Mutating a nanobody against fibroblast growth factor 1

The target is rat fibroblast growth factor 1: FNLPLGNYKKPKLLYCSNGGHFLRILPDGTVDGTRDRSDQHIQLQLSAESAGEVYIKGTETGQYLAMDTEGLLYGSQTPNEECLFLERLEENHYNTYTSKKHAEKNWFVGLKKNGSCKRGPRTHYGQKAILFLPLPVSSD

The binder starts as this nanobody: QLQLVESGGGLVQAGGSLRLSCTASGSSDLMGWFRQGPGKEREFVAYIIVRDGGTYYADSVKGRFTISRDNAKNTLYLQMNSLKSEDTAVYYCAADPTDSDEGFVWGKGTRVTVSS

Structure prediction before any mutation:
Amino acid sequence: FNLPLGNYKKPKLLYCSNGGHFLRILPDGTVDGTRDRSDQHIQLQLSAESAGEVYIKGTETGQYLAMDTEGLLYGSQTPNEECLFLERLEENHYNTYTSKKHAEKNWFVGLKKNGSCKRGPRTHYGQKAILFLPLPVSSD
Amino acid sequence: QLQLVESGGGLVQAGGSLRLSCTASGSSDLMGWFRQGPGKEREFVAYIIVRDGGTYYADSVKGRFTISRDNAKNTLYLQMNSLKSEDTAVYYCAADPTDSDEGFVWGKGTRVTVSS
């Protein structure tokens, strides 16, 4: 039951439970969250590398979500090993995303309540900050 | 702490309509409906973002179901039209409470049966 069940043919919004922000990859490579559902940089294309392993790409800039060796999220112009995340459907029906490169450390993608990134070392299982809900892009 | 109480389920013929309601005891940032059919996993149906009214639908219900909310009554609705036998499920109200670390909260569910 821990494999993702989502449909990745269409772009998604990743809604963070902690503060209701959508995950955003800005043109300068900054990663944060915004509550503005009309923002151009919150539409994300997920693509599976293999079962449970995904790339997360901003459709506007083409940048891939990545996590560096210090646990900071950034946008990368080219896919690299820091761009792979382990996607897991949790029992509360949110998804979590952990860095594959740092898998032994259990570093999650996370946003603080104010919408800024939570660094990987400060994330842990059980936090609201690591819970993401993939939403379809609204036709409205 | 946040309480969600669903109502409006029942037996309905294919092609018919039902409206589900969910009354919430407190404020939420996001509310939605899920369903679980016989022998199936619980699946997303619809969400509404409370602050701006943005709505999101599963492909299987888009155009047939409408999610809405009455702010004064703190009540979430799901209008289900053109019902099919595949819509038979227990429907759950769900919410992400405002300023709470508790995560996603579920109602107890209301049963919808669509007969052919």
């Amino acid at each position: 039951f821990n494999l993702p069940l989502g449909n990745y043919k269409k772009p998604k919004l990743l809604y963070c439970s902690n503060g209701g922000h959508f995950l955003r990859i800005l043109p300068d490579g900054t990663v944060d969250g915004t509550r503005d559902r009309s923002d151009q940089h919150i539409q994300l294309q997920l693509s599976a590398e293999s079962a449970g392993e995904v790339y997360i790409k901003g459709t506007e800039t083409g940048q891939y979500l990545a996590m560096d060796t210090e646990g900071l999220l950034y946008g990368s112009q080219t896919p690299n090993e820091e761009c792979l995340f382990l996607e897991r459907l949790e029992e509360n029906h949110y998804n979590t995303y952990t860095s594959k490169k740092h898998a032994e450390k259990n570093w999650f993608v996370g946003l603080k309540k104010n919408g800024s990134c939570k660094r990987g070392p400060r994330t842990h299982y059980g936090q609201k900050a690591i819970l993401f809900l993939p939403l379809p892009v609204s036709s409205d | 702490q946040l309480q969600l109480v669903e109502s409006g389920g029942g037996l309905v013929q294919a092609g018919g309509s039902l409206r589900l309601s969910c009354t919430a005891s407190g404020s939420s940032d996001l509310m939605g409906w899920f369903r679980q059919g016989p022998g199936k996993e619980r699946e997303f149906v619809a969400y509404i973002i409370v602050r701006d009214g943005g709505t999101y639908y599963a492909d299987s219900v888009k155009g047939r179901f409408t999610i809405s909310r009455d702010n004064a009554k703190n009540t979430l609705y799901l209008q289900m039209n053109s019902l099919k036998s595949e819509d038979t499920a227990v429907y759950y109200c769900a919410a992400d409470p405002t300023d709470s670390d508790e995560g996603f909260v579920w109602g107890k569910g209301t049963r919808v049966t669509v007969s052919s």

The site lies largely on target strands, where Tyr15, Phe22, Tyr94, Leu133 and Leu135 offer aromatic and hydrophobic surface. Nearby target loops carry the positive charges of Lys10, Arg35 and Arg37, and a helix adds Lys128. Residues are numbered sequentially along each chain, not by an antibody scheme. Nothing here is measured: structures and binding outcomes alike are computational predictions.

1. Binder Leu30, in CDR1, rests against target Tyr15 and Leu133, while binder Asp52, in CDR2, forms a salt bridge with target Arg37. Is the Leu30→Trp + Asp52→Glu variant predicted to bind less well than the start? Result: Yes, less well, so the start remains the running best. No reliable pose emerges. Either larger side chain could be responsible.

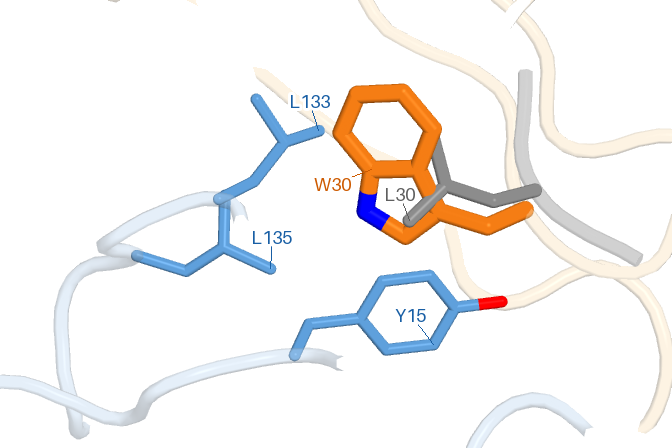
Leu30→Trp near target Tyr15, Leu133 and Leu135, with the old side chain gray, the new one orange and target residues blue. Each close-up shows one of several predicted models, with close polar atoms joined by dashes; the description keeps to bonds found in a majority of the models.

2. Any predicted penalty from Asp52→Trp, which replaces the acidic partner of target Arg37? Result: None, and no bonus either, so Asp stays. The pose shifts, and Trp lies against target Phe22, Arg37 and Ser139. New packing may offset the lost salt bridge.

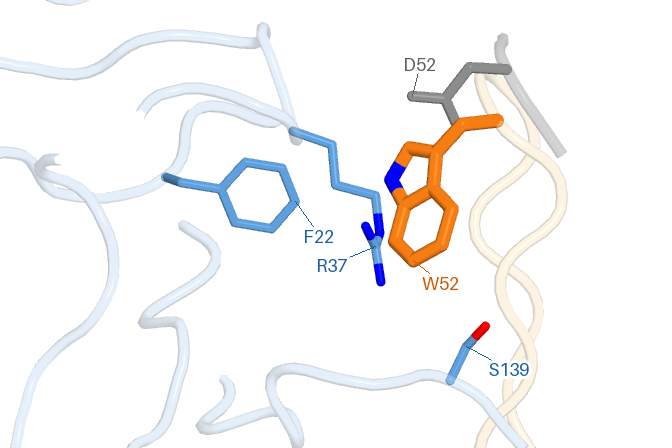
Asp52→Trp with target Phe22, Arg37 and Ser139.

3. Binder Asp29 grazes target Tyr15. Binder Asp96, in CDR3, hydrogen-bonds to target Ser17 and Tyr94 and pairs with target Lys128. What is Asp29→Trp + Asp96→Tyr likely to do to binding? Result: Likely diminish it greatly. The complex cannot be modelled with confidence. The rings may crowd the site, but their effects cannot be separated.

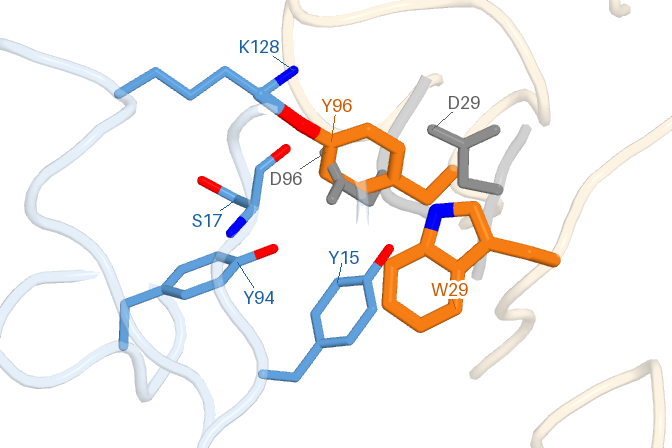
Asp29→Trp + Asp96→Tyr with target Tyr15, Ser17, Tyr94 and Lys128.

4. Binder Ser100, in CDR3, hydrogen-bonds through its backbone to target Lys128. Is Ser100→Asp expected to bind less well than the running best? Result: No, about as well, and Ser stays. Asp forms a salt bridge with target Lys113, but binder Asp59 loses its bridge to target Lys10, perhaps cancelling the gain.

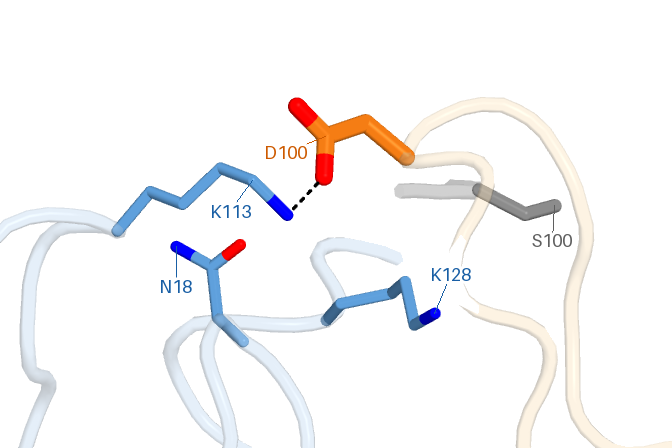
Ser100→Asp with target Asn18, Lys113 and Lys128.

5. Any computed penalty from Leu30→Trp alone, at the contact with target Tyr15 and Leu133? Result: Yes, a large one. The pose is uncertain, and the indole may be too bulky here. No contacts explain why the loss is smaller alongside Asp52→Glu.

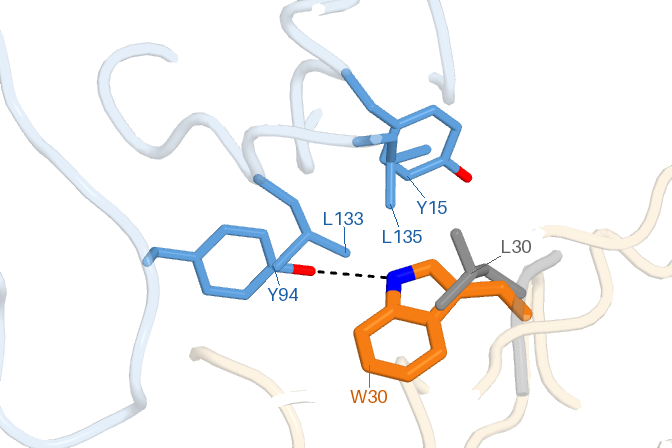
Leu30→Trp with target Tyr15, Tyr94, Leu133 and Leu135.

6. Binder Arg51, in CDR2, lies along target Arg35 and hydrogen-bonds to its backbone. What is Arg51→Glu likely to do to binding? Result: Likely diminish it. No dependable pose is found. An acid might seem a natural partner for a basic loop, but Glu probably cannot replace Arg as a hydrogen-bond donor.

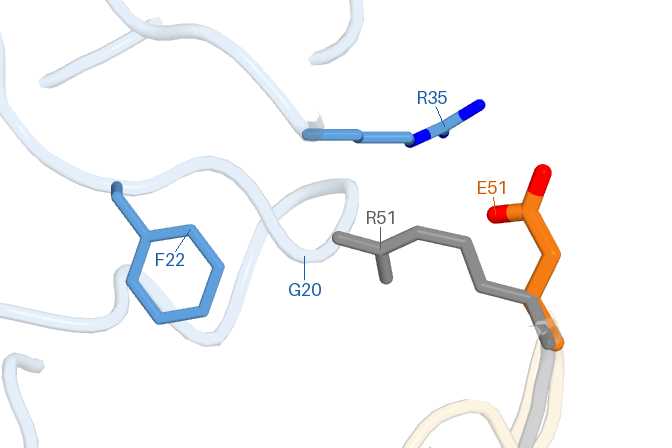
Arg51→Glu with target Gly20, Phe22 and Arg35.

7. Consider again the leucine touching target Tyr15 and Leu133. Is Leu30→Phe predicted to bind less well than the running best? Result: Yes, far less well. The binder has no convincing placement. Phe and Trp are both hydrophobic, so their size or flat shape is the likelier problem.

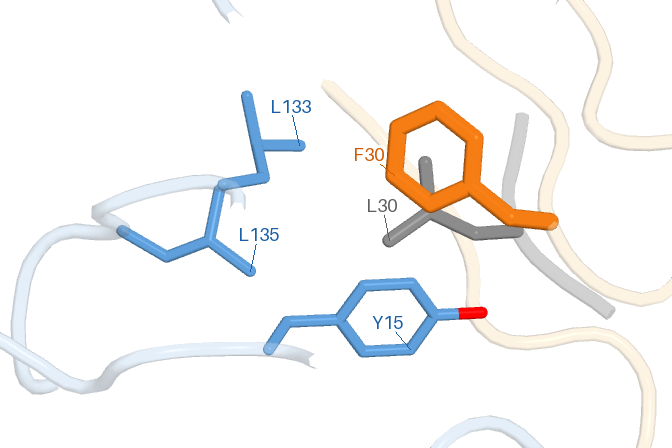
Leu30→Phe with target Tyr15, Leu133 and Leu135.

8. Binder Arg51 bonds to the backbone of target Arg35, and binder Gly54 just brushes target Arg37. Any predicted penalty from Arg51→Ile + Gly54→Ser? Result: Yes, a heavy one. The pose is unresolved. Ile, like Glu, lacks arginine's reach and donor groups, though Ser may share the blame.

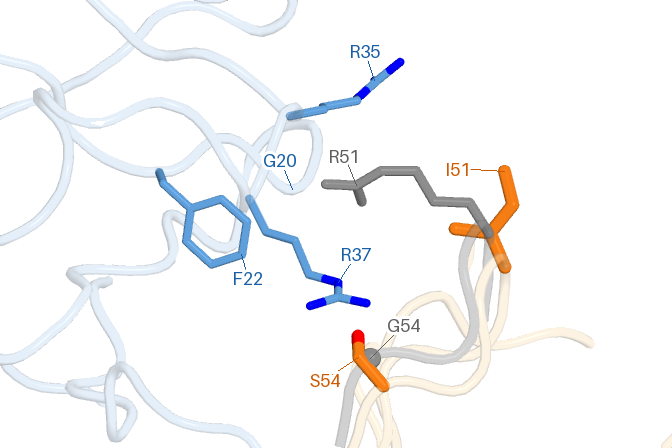
Arg51→Ile + Gly54→Ser with target Gly20, Phe22, Arg35 and Arg37.

9. Binder Asp96 links target Ser17, Tyr94 and Lys128. What is Asp96→Gln likely to do to binding? Result: Likely enhance it, and this becomes the running best. Gln keeps the bond to target Tyr94, settles against target Ser17 and bonds to its backbone. The longer, neutral amide apparently fits well enough to do without the salt bridge.

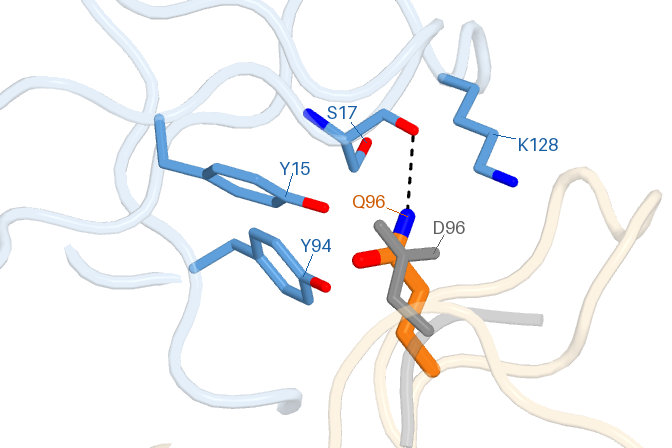
Asp96→Gln with target Tyr15, Ser17, Tyr94 and Lys128.

10. Binder Asp52 pairs with target Arg37, and binder Phe104, late in CDR3, covers target Tyr94 and Leu133. Any modelled penalty from Asp52→Val + Phe104→Val? Result: Yes, a large one. No trustworthy pose remains. Since position 52 tolerates Trp, losing the ring at 104 is a plausible cause, though neither valine is tested alone.

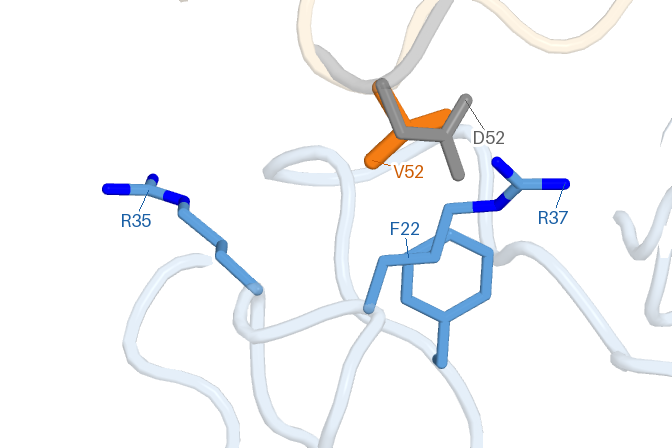
Asp52→Val with target Phe22, Arg35 and Arg37, the old binder overlaid on the new pose.

11. Binder Tyr47, on the strand entering CDR2, meets target Leu133 and Leu135. Is Tyr47→Phe expected to bind less well than the running best? Result: No, better, and it joins Gln96 in the running best. Phe still touches target Leu133. Shedding a hydroxyl may suit this hydrophobic patch, but the contacts, which show only losses, do not explain the gain.

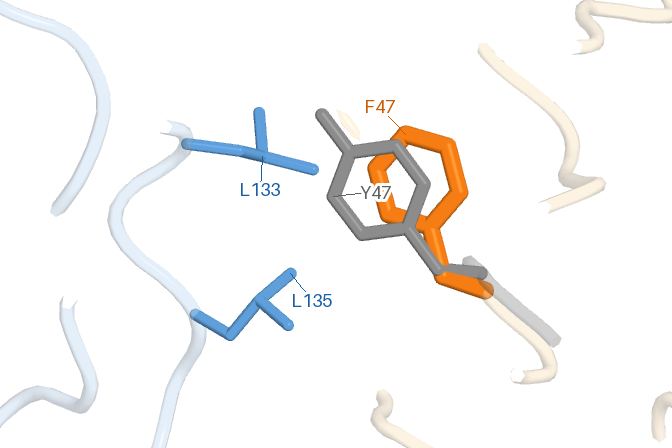
Tyr47→Phe with target Leu133 and Leu135.

12. Binder Gly103, in CDR3, scarcely reaches target Asn92 and Tyr94. Any predicted penalty from Gly103→Leu? Result: None, and no bonus either, so Gly stays. Leu contacts target Asn92 and Leu131, while binder Arg51 loses a bond to the backbone of target Gly20, possibly an even trade.

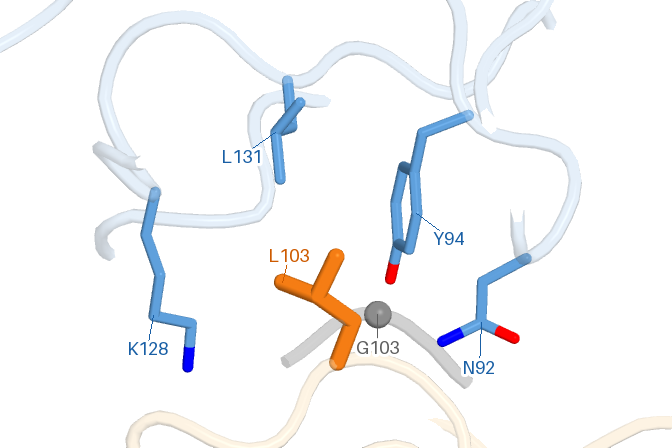
Gly103→Leu with target Asn92, Tyr94, Lys128 and Leu131.

13. At that same glycine beside target Asn92 and Tyr94, what is Gly103→Gln likely to do to binding? Result: Likely diminish it. The new Gln bonds to target Asn92 and touches target Leu131, but binder Gln96 swaps target Tyr94 for other partners, and binder Ile49 leaves target Tyr15. As Leu is tolerated, polarity or these rearrangements seem likelier causes than bulk.

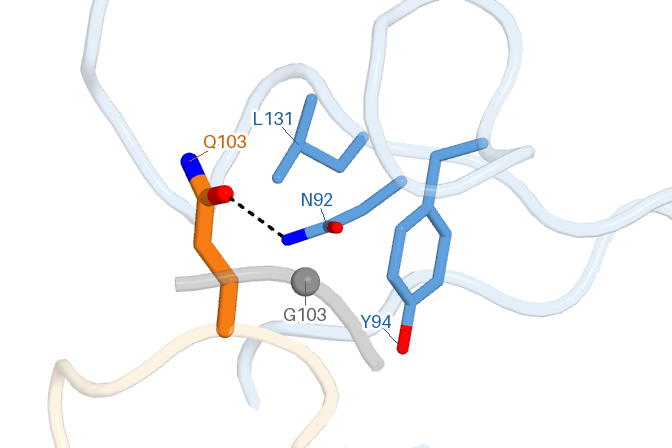
Gly103→Gln with target Asn92, Tyr94 and Leu131.

14. Binder Gln96 bonds to target Tyr94, while binder Glu102, also in CDR3, has no lasting target contact. Is Gln96→Asp + Glu102→Pro predicted to bind less well than the running best? Result: No, better, and both mutations are carried forward. Asp regains its links to target Ser17 and Lys128. Pro leans on that lysine, which loses its bond to binder Ser100. Proline may steady the loop, but its contribution is not isolated.

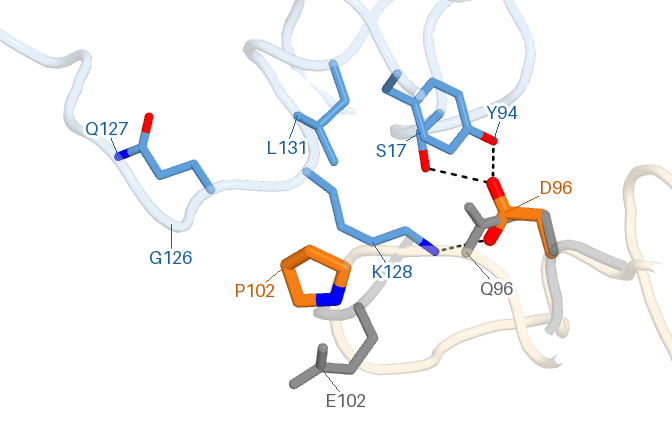
Gln96→Asp + Glu102→Pro with target Ser17, Tyr94 and Lys128.

15. Binder Gly54 skims target Arg37, and binder Phe104 now rests on target His93 and Tyr94. Any computed penalty from Gly54→Ser + Phe104→His? Result: Yes, a penalty. Ser touches target Arg37, while His bonds to the backbone of target Asn92 and meets target Tyr94 and Leu133. However, binder Arg51 loses its bond to target Arg35, and binder Asp52 its salt bridge, which may outweigh the additions.

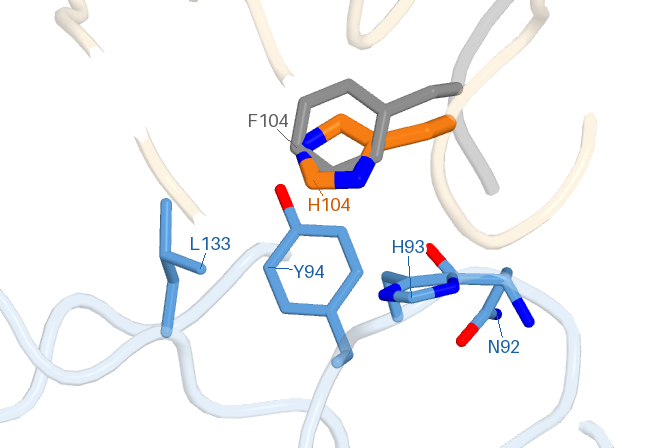
Phe104→His with target Asn92, His93, Tyr94 and Leu133.

16. Binder Phe47 now spans target Leu133 and Leu135, and binder Ile49 sits on target Tyr15 and Phe22. What is Phe47→Tyr + Ile49→Leu likely to do to binding? Result: Likely diminish it greatly. Tyr keeps the same partners, while Leu trades target Phe22 for target Arg37. Both the restored hydroxyl and the altered branching may contribute.

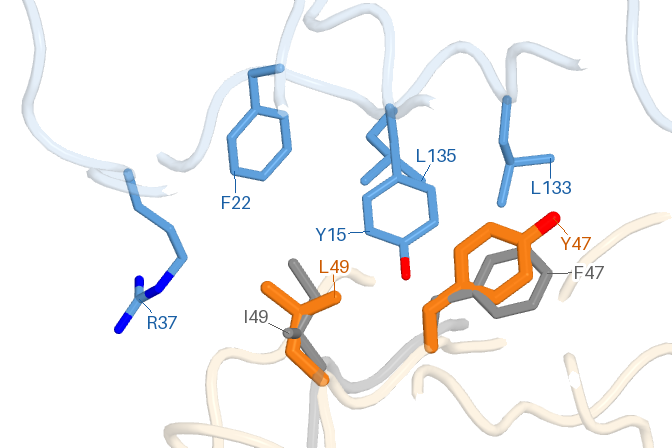
Phe47→Tyr + Ile49→Leu with target Tyr15, Phe22, Arg37, Leu133 and Leu135.

17. Binder Leu30 touches target Tyr15, and binder Phe104 touches target His93 and Tyr94. Is Leu30→Met + Phe104→Thr expected to bind less well than the running best? Result: Yes, far less well. No reliable pose is available to show why. Either mutation could loosen hydrophobic packing.

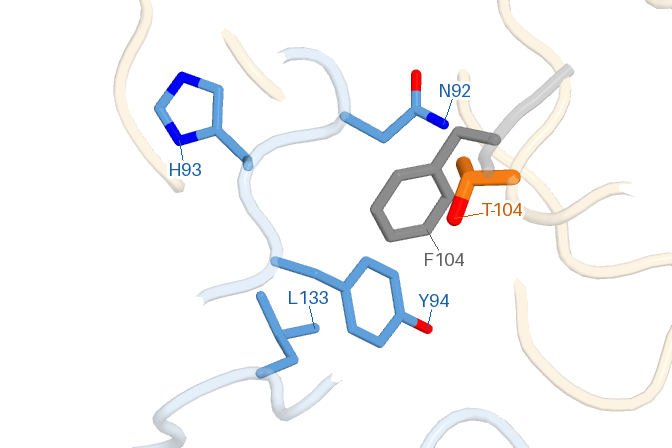
Phe104→Thr with target Asn92, His93, Tyr94 and Leu133.

The overall best is variant 14, which differs from the start by Tyr47→Phe + Glu102→Pro, position 96 having returned to Asp. It is predicted to bind far better than the start, with a confidently modelled interface.

Its sequence is: QLQLVESGGGLVQAGGSLRLSCTASGSSDLMGWFRQGPGKEREFVAFIIVRDGGTYYADSVKGRFTISRDNAKNTLYLQMNSLKSEDTAVYYCAADPTDSDPGFVWGKGTRVTVSS

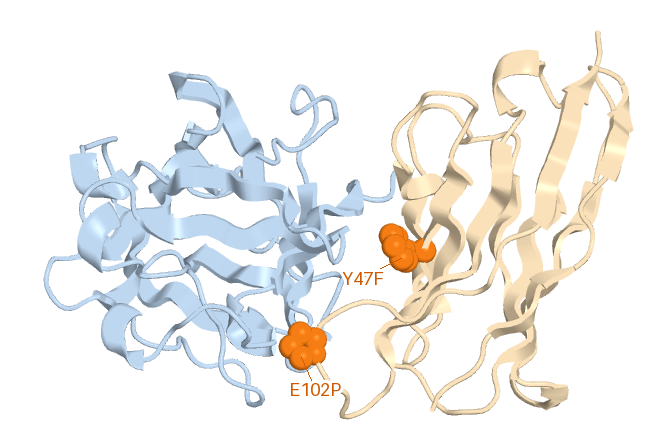
The final complex, target pale blue and binder pale orange, with side chains that differ from the start as orange spheres.

What, then, does this target want? The predictions favor closely fitted hydrophobic side chains over its strands: binder Leu30 on target Tyr15, Phe47 on target Leu133 and Leu135, Ile49 on target Tyr15 and Phe22, and Phe104 on target His93 and Tyr94. Binder Phe34, Phe44, Tyr56 and Trp106 extend this packing but are untested.

Around that core, they favor a long hydrogen-bond donor, binder Arg51, for the backbone of target Gly20 and Arg35, despite the nearby like charge. Binder Asp52, Asp59, Asp96 and Asp99 pair with target Arg37, Lys10, Lys128 and Lys113 respectively, with binder Pro102 also against target Lys128. Charge is negotiable in places, since earlier variants accept Trp at binder position 52 and favor Gln at 96.

The predictions argue against aromatic rings at binder position 30, an acid at 51, Tyr at 47 and Gln at 103. Replacing binder Ile49, Gly54 or Phe104 also looks risky, though that evidence comes only from paired mutations. Weigh each new contact against those it displaces.